Mutating a nanobody against an MmcQ/YjbR family protein

The target is an MmcQ/YjbR family DNA-binding protein from Gammaproteobacteria: MDYENTRSYLLSQPEAIEDFPFGLDVAVMKIGGKMFATLTEKDGMASTNLKCDPHEALMLRDIFSAVKPGYHMNKSHWNTVVLDGSVPVGEIERMIDRSYALVVKNLRKAERWALEIRHGKAVLYR

The starting nanobody, numbered sequentially rather than by an antibody scheme, is: QVQLVETGGGLVQPGGSLRLSCTASGFTDETNFMTWYRQAPGKQRELVAVIFIESGSTNYTDSVRGRFTISRDNTKNMVYLQMNSLKPEDTAVYYCNVDFGSSWGQGTQVTVSS

Predicted starting complex, target first:
């Protein structure tokens, strides 16, 4: 999965917003004003930081060499996924869906409820 | 819910110094980084400085590099911005933020004027 396809899937999440807070090639993906992913490309290699359940994060790092402790992130709750082609597209999409869901679940009650009404729980919490 | 309180602003002459403080009620062991932004009248809010919590690494916008220092104490609740060699163009309301969130405090006014 390359930079553009990963960016497209990140932005396909309900009400996702892209921001560039550093003025660099670091895209920050937000839902409800909270970061659920970053996307970078350096020297032709893309990577994405994704929030993850701590136990699943350790398991994914053990399974995939391209999954690493979150770069510049809390290493218990975030992974960096190097988009070098070694991680199957379906696994990357699942990791994106789970990062998005974790962040939505932790939004303020009013914001979370509004999202659930607009989109349905099944869409938000894949 | 994150609540942010900025303090330490004031009126200062060019070349002077100020130290801003930020208290974040939602700062946890899950927090990734904290930032300072500033907004001058009629301008967009701009990033000034970032500190990455786990590594302690810092970064700055070019216009303040070498003059401003972001830091935190060893508690997870306080972040500082030491501003030295202040210039009139540093005049702005300064805001702190957590993890690029959309929650903002009232900010603290810094005015650099002769």
């Amino acid at each position: 999965m390359d930079y553009e396809n990963t960016r497209s899937y990140l932005l396909s999440q309900p009400e996702a917003i892209e921001d560039f807070p550093f003025g660099l090639d670091v895209a920050v993906m937000k839902i409800g004003g909270k970061m659920f992913a970053t996307l970078t490309e350096k020297d032709g290699m893309a990577s994405t930081n994704l929030k993850c359940d701590p136990h699943e994060a350790l398991m994914l790092r053990d399974i995939f060499s391209a999954v690493k402790p979150g770069y510049h992130m809390n290493k218990s709750h975030w992974n960096t996924v190097v988009l070098d082609g070694s991680v199957p597209v379906g696994e990357i999409e699942r990791m994106i869906d789970r990062s998005y869901a974790l962040v939505v679940k932790n939004l303020r009650k009013a914001e979370r409820w509004a999202l659930e009404i607009r989109h349905g729980k099944a869409v938000l919490y894949r | 819910q994150v609540q942010l309180v900025e303090t330490g602003g004031g009126l200062v002459q060019p070349g002077g110094s100020l130290r801003l403080s930020c208290t974040a009620s939602g700062f946890t062991d899950e927090t990734n980084f904290m930032t300072w932004y500033r907004q001058a009248p009629g301008k967009q809010r701009e990033l000034v400085a970032v500190i990455f919590i786990e590594s302690g690494s810092t970064n700055y916008t070019d216009s303040v590099r070498g003059r401003f220092t972001i830091s935190r104490d060893n508690t997870k609740n306080m972040v500082y911005l030491q501003m030295n060699s202040l210039k009139p163009e540093d005049t702005a309301v300064y805001y702190c933020n957590v993890d690029f969130g959309s929650s903002w405090g009232q900010g603290t006014q810094v005015t650099v004027s002769s």

All structures and binding effects here are computed and would need confirming by experiment.

Trial 1 makes F52→D in CDR2 and S102→N in CDR3. F52 rests on target H72, and S102 shares a backbone hydrogen bond with target G33. This variant is predicted to bind far more weakly than the starting design, which remains the current lead. No reliable pose emerges. Trading an aromatic face for a small carboxylate is a plausible cause, though the asparagine may contribute.

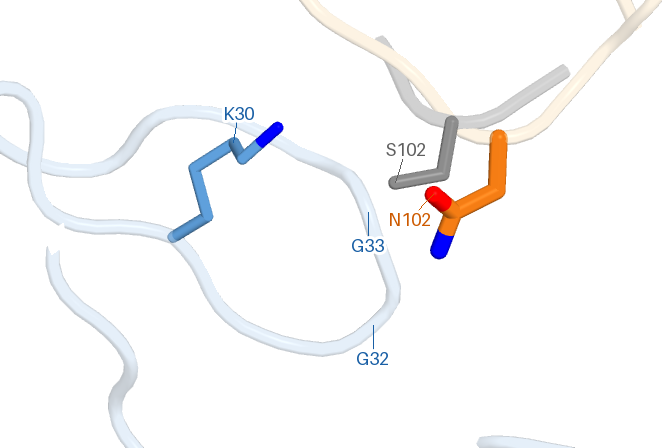
S102→N near target K30, G32 and G33, with the old side chain gray, the new one orange and target residues blue. Throughout, dashed lines are the polar contacts of just the one model drawn; a bond that most other predictions lack is treated as absent in the text.

Trial 2 tries S102→D, at the same contact with target G33, alongside S57→A, a CDR2 position with no steady contact. With both in place, affinity is expected to rise, and this becomes the current lead. A57 only grazes target H72. D102 gives up the backbone bond but forms salt bridges with target K34 and R108, which may outweigh having target E111 nearby. Contacts also shift elsewhere: binder F33 reaches target F22 and binder S55 hydrogen-bonds to target H72, while binder L47 leaves F22 and binder F100 loses its backbone bond to target K30.

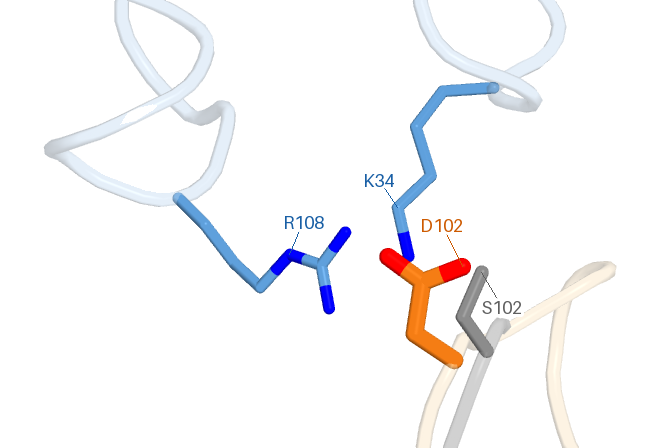
S102→D with target K34 and R108, the old binder laid onto the new pose.

Trial 3 combines N32→M in CDR1 with S55→Q in CDR2. N32 lies against target M73 and hydrogen-bonds to the backbone of target N74, while S55 bonds to target H72. The pair leaves the predicted hold far looser, with no dependable pose. Methionine lacks asparagine's amide, and glutamine may overreach a bond suited to serine.

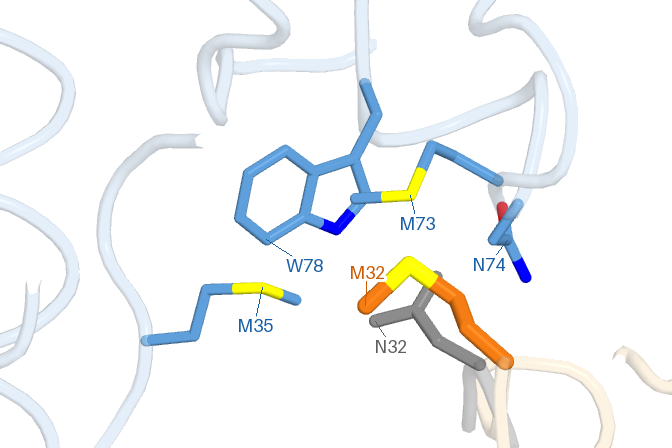
N32→M with target M35, M73, N74 and W78.

Trial 4 brings I53→V and F100→D. I53 has no steady contact, whereas F100, in CDR3, sits against target P21, F22 and K30. Modelled binding improves, and both mutations pass into the current lead. V53 still makes no lasting contact. D100 forms a salt bridge with K30 and restores the backbone bond to it, which probably offsets the like charge of nearby target D19. In the binder framework, Y37 now bonds to the backbone of P21 and L47 returns to F22. Binder D102, however, loses both salt bridges.

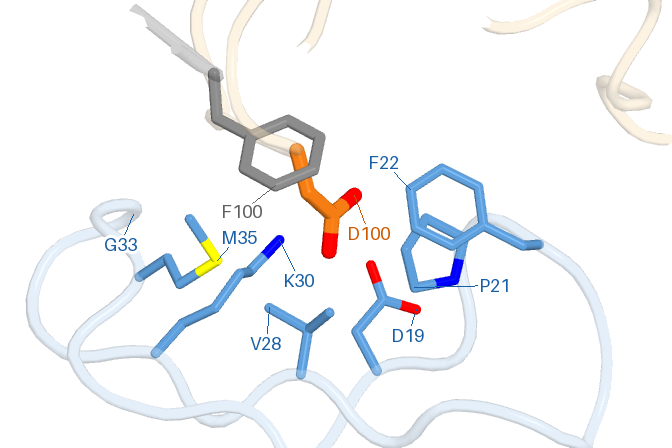
F100→D among target D19, P21, F22, V28, K30, G33 and M35.

Trial 5 makes F33→Y and T35→I. Binder F33, in CDR1, lies on target F22 and M35, and binder T35 just brushes F22. Relative to the current lead, this is predicted to be a much weaker binder, and it has no trustworthy pose. A hydroxyl may be unwelcome on that greasy patch, or isoleucine may crowd it.

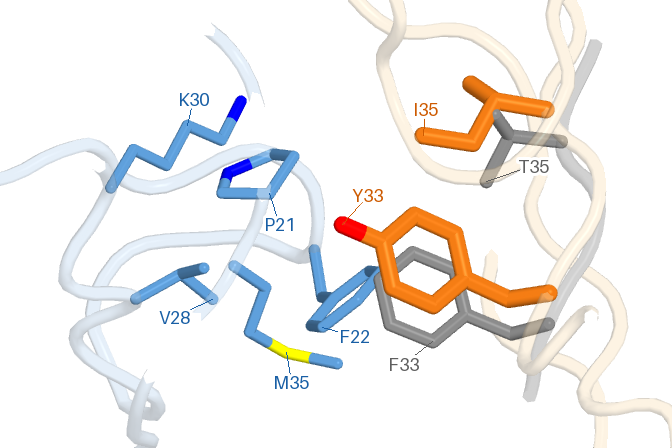
F33→Y and T35→I beside target P21, F22, V28, K30 and M35.

Trial 6 pairs N32→D with the reversion D102→S. N32 now touches target M35 as well as M73 and keeps its bond to target N74; D102 rests on target G33. Once these are in the sequence, expected affinity falls sharply and the pose becomes uncertain. Serine was compatible with the starting complex, so I suspect D32, which keeps asparagine's shape but cannot donate a side-chain hydrogen bond.

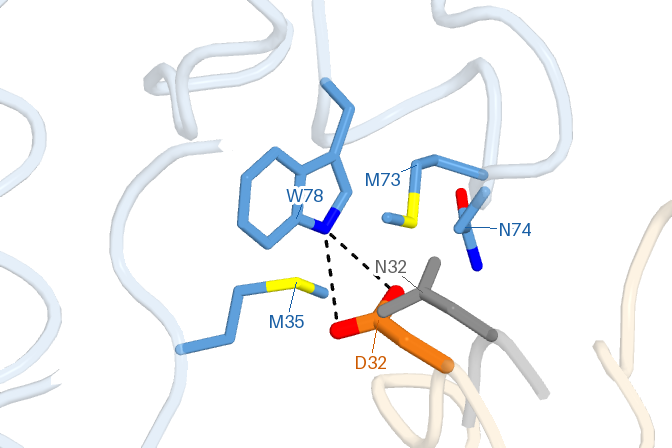
N32→D near target M35, M73, N74 and W78.

Trial 7 uses N32→S with S55→Q, again altering the hydrogen bonds to target N74 and H72. The modelled grip is much looser, with no settled placement. Serine may be too short to replace asparagine, but Q55 is shared with trial 3 and could explain both results.

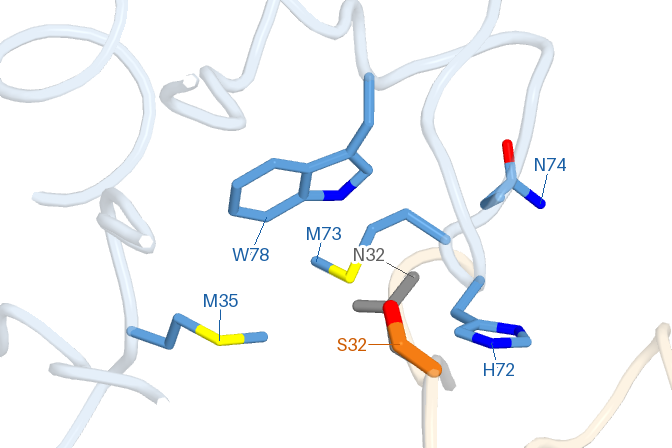
N32→S with target M35, H72, M73, N74 and W78, the variant laid onto the earlier design's pose.

Trial 8 combines F33→Y, over target F22 and M35, with D102→W, against target G33. Predicted binding worsens greatly, and no convincing pose remains. Y33 has now fared poorly with two different partners, although a bulky indole beside the target's glycine loop could also be responsible.

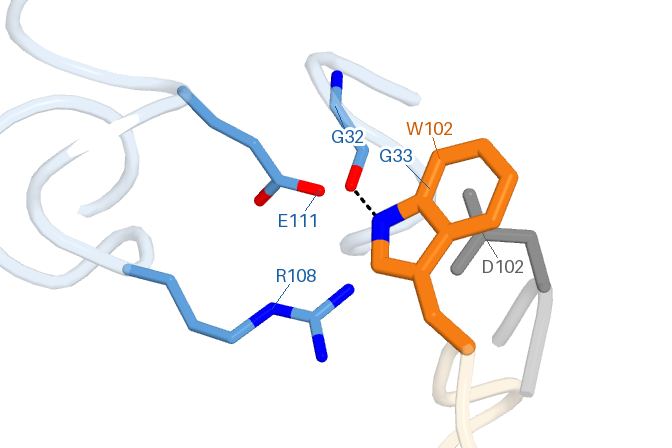
D102→W near target G32, G33, R108 and E111.

Trial 9 makes F52→M and D100→N. F52 now spans target F22 and H72, and D100 holds the salt bridge to target K30. This variant is computed to bind far less well than the current lead and cannot be placed reliably. It sacrifices both a ring and an ion pair. Since earlier leads had an uncharged residue at 100, the lost bridge may not be the whole explanation.

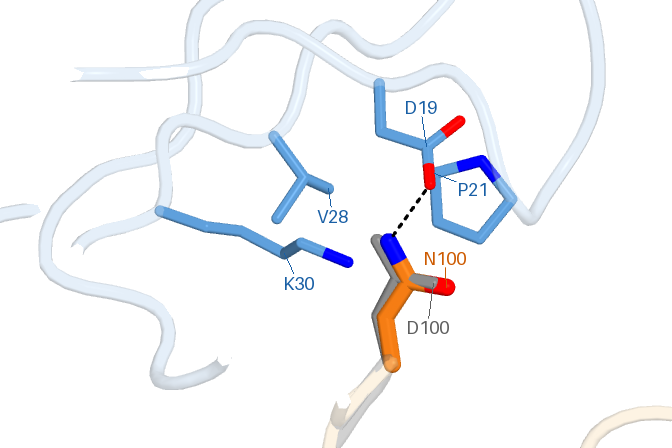
D100→N with target D19, P21, V28 and K30.

Trial 10 puts E30→Q with F52→M. Binder E30, in CDR1, forms a salt bridge with target K51 and leans on target H77, while F52 covers target F22 and H72. With these mutations, affinity is expected to be far lower, and the pose is unresolved. Neutralizing E30 should weaken its attraction to lysine, but the recurring M52 prevents a clean attribution.

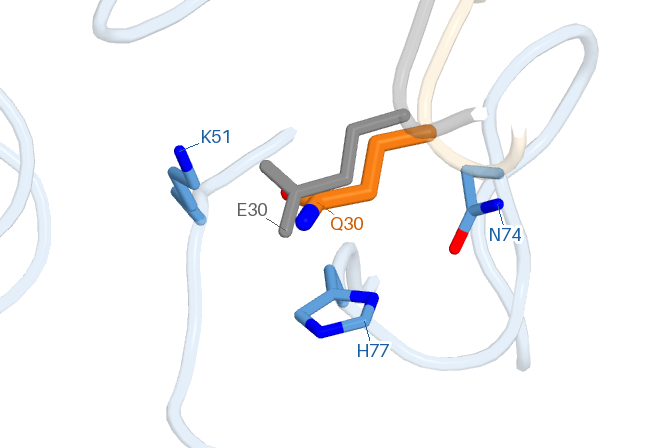
E30→Q near target K51, N74 and H77.

Trial 11 tries T35→N and E54→L. Binder T35 skims target F22, and E54, in CDR2, lies along target K75. Together they loosen the predicted hold severely, leaving no credible pose. Leucine may remove a helpful negative charge near the lysine, although that contact was not a salt bridge, and asparagine may suit F22 poorly.

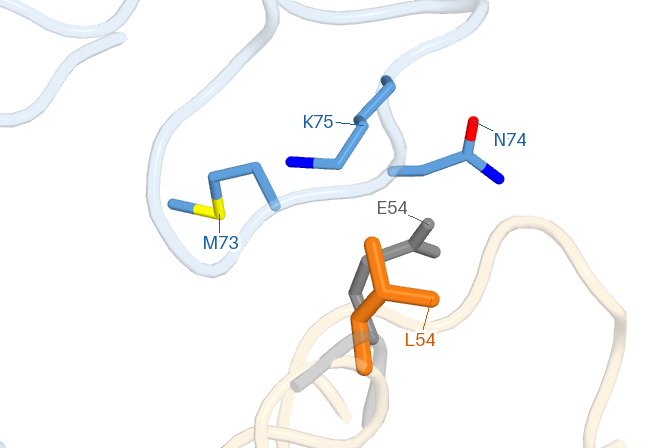
E54→L beside target M73, N74 and K75.

Trial 12 makes F33→H and F52→M, changing two binder rings that share target F22 and reach target M35 and H72 respectively. Modelled binding deteriorates badly, without a well-defined pose. A smaller polar ring and a flexible chain probably cover this surface less well than two phenylalanines.

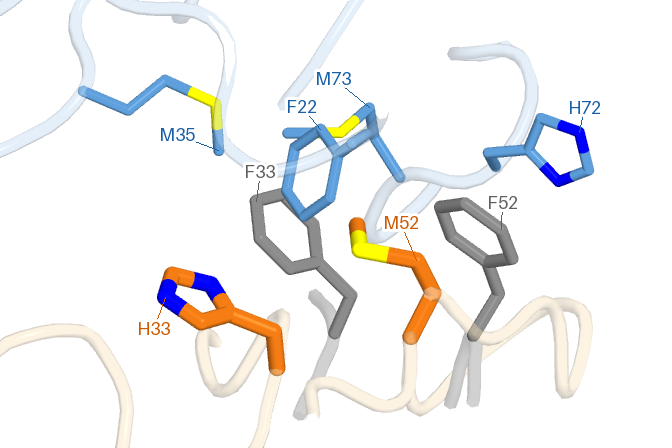
F52→M and F33→H with target F22, M35, H72 and M73.

Trial 13 combines T35→I, at the light contact with target F22, and D99→G in CDR3, where the aspartate touches target M35. Against the current lead, this is a far weaker predicted binder, with no firm pose. Glycine removes a contact and may make the loop too mobile, while I35 remains a suspect from trial 5.

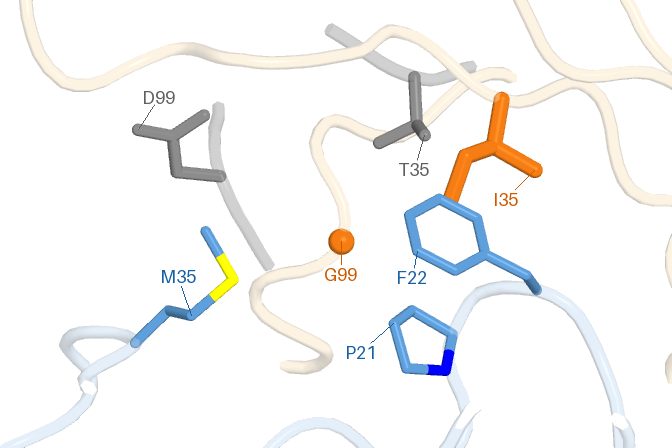
T35→I and D99→G near target P21, F22 and M35.

Trial 14 introduces N32→T and F52→L, replacing the binder's link to the target N74 backbone and its ring on target F22 and H72. Expected affinity drops steeply once both are present, and no pose is convincing. Threonine is polar and leucine hydrophobic, so broad chemical resemblance to the originals seems insufficient at one or both sites.

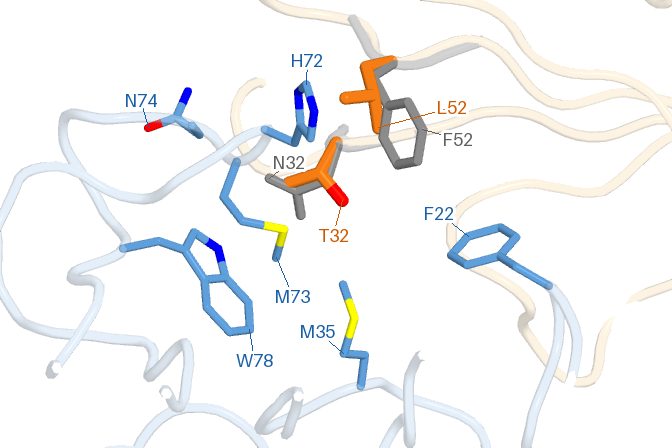
N32→T and F52→L with target F22, M35, H72, M73, N74 and W78, the variant laid onto the earlier design's pose.

Trial 15 makes V50→Q and F52→I in CDR2. Both original residues touch target F22, and F52 also meets target H72. The computed hold is far looser and the placement unreliable. A polar amide and the loss of a flat ring could each spoil the packing around F22.

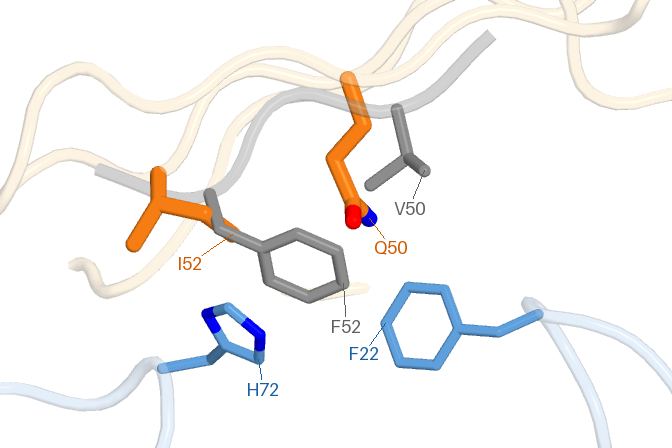
F52→I and V50→Q beside target F22 and H72.

Trial 16 pairs F52→I, at target F22 and H72, with D99→E, at target M35. Binding is predicted to suffer heavily, again without a dependable pose. Glutamate preserves the charge, which points toward the missing ring, though its extra length could also matter.

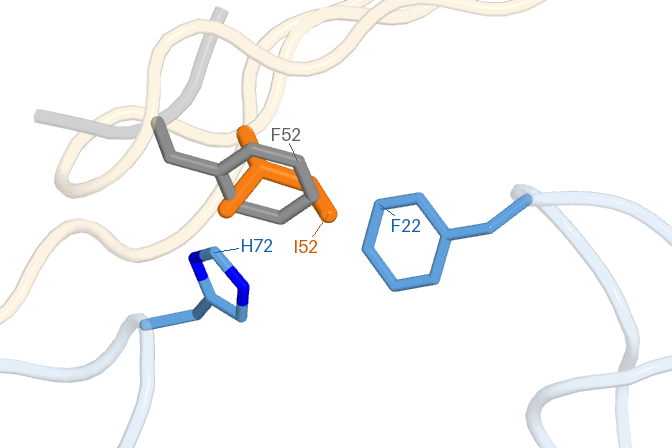
F52→I with target F22 and H72.

Trial 17 tries N32→V and S55→K at the residues that hydrogen-bond to target N74 and H72. The variant is modelled as a much poorer binder than the current lead, and its pose is uncertain. Valine has no side-chain donor, and lysine brings length and positive charge to a stretch that already carries target K75.

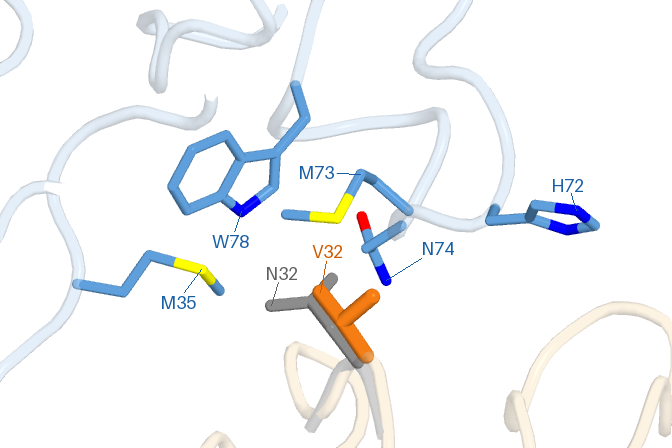
N32→V with target M35, H72, M73, N74 and W78, the variant laid onto the earlier design's pose.

Trial 18 makes T31→I and F52→W. T31, in CDR1, has no steady contact, and F52 lies across target F22 and H72. With these in the sequence, predicted affinity is higher, and the variant becomes the current lead. W52 keeps both partners, probably offering them a broader aromatic face. I31 stays off the target, yet its neighbors gain hydrogen bonds, binder D29 to target N106 and binder E30 to target W78. It may shape the loop, so tryptophan cannot take sole credit.

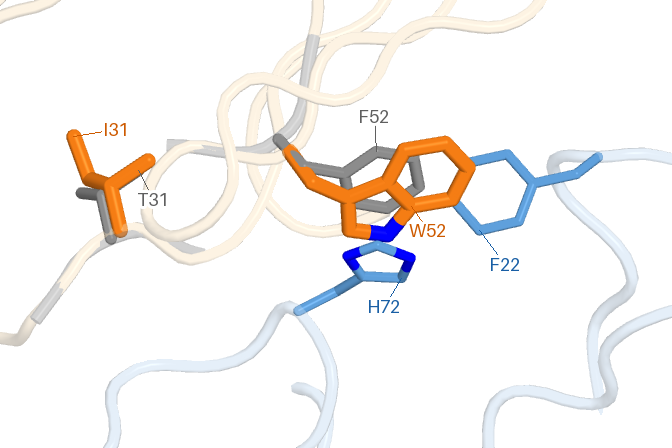
F52→W and T31→I with target F22 and H72.

Trial 19 combines E30→T and N32→L. Binder E30 bridges to target K51, bonds to target W78 and touches target N74 and H77, while N32 sits on target M35 and M73 and bonds to the N74 backbone. The predicted hold becomes far looser, with no reliable pose. Losing both the glutamate and the amide probably dismantles much of CDR1's polar network.

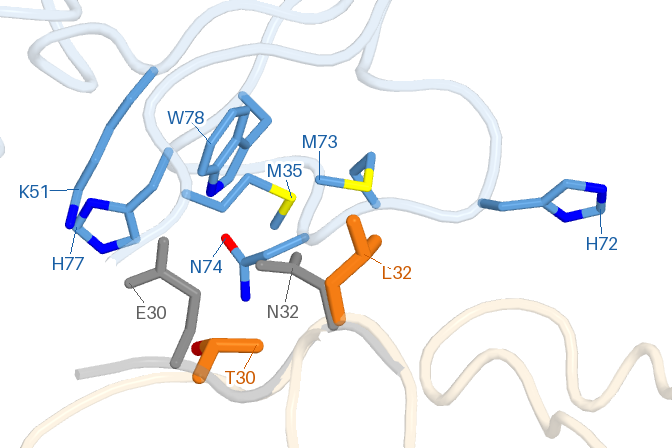
E30→T and N32→L with target M35, K51, H72, M73, N74, H77 and W78, the variant laid onto the earlier design's pose.

The best design is that of trial 18, carrying T31→I, I53→V, S57→A, F52→W, F100→D and S102→D. It is predicted to bind far better than the start, with a confidently modelled interface: QVQLVETGGGLVQPGGSLRLSCTASGFTDEINFMTWYRQAPGKQRELVAVIWVESGATNYTDSVRGRFTISRDNTKNMVYLQMNSLKPEDTAVYYCNVDDGDSWGQGTQVTVSS

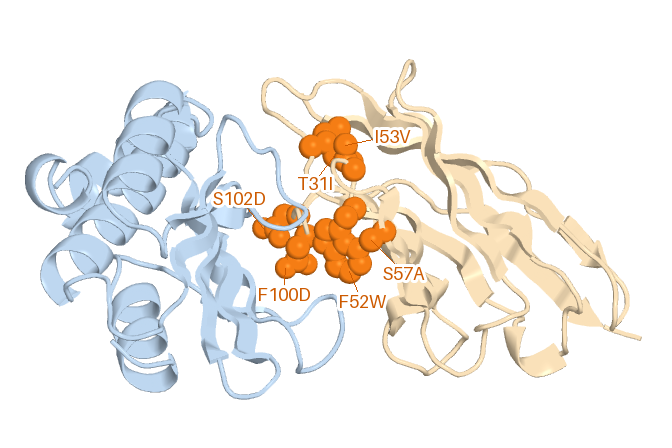
The final complex, target pale blue and binder pale orange, with side chains that differ from the start as orange spheres.

The predictions favor hydrophobic cover for target F22, supplied by binder F33, L47, V50 and an aromatic residue at 52 that also reaches target H72. Tryptophan appears there in the best design, whereas every variant with aspartate, methionine, leucine or isoleucine fares far worse. Around this patch they favor acids facing target lysines, with binder D29 and E30 at K51 and binder D100 at K30. Binder D102 is retained against target G33, though its salt bridges do not persist. They also favor compact hydrogen-bonding side chains, binder N32 for the target N74 backbone and binder S55 for target H72.

On the binder, the predictions argue against replacing N32, making F33 more polar, lengthening S55 or removing the charge of E30, and they give no encouragement to the changes tried at 35, 50, 54 and 99. Every mutation came with a partner, so the recurring patterns at 32 and 52 deserve more weight than any single comparison.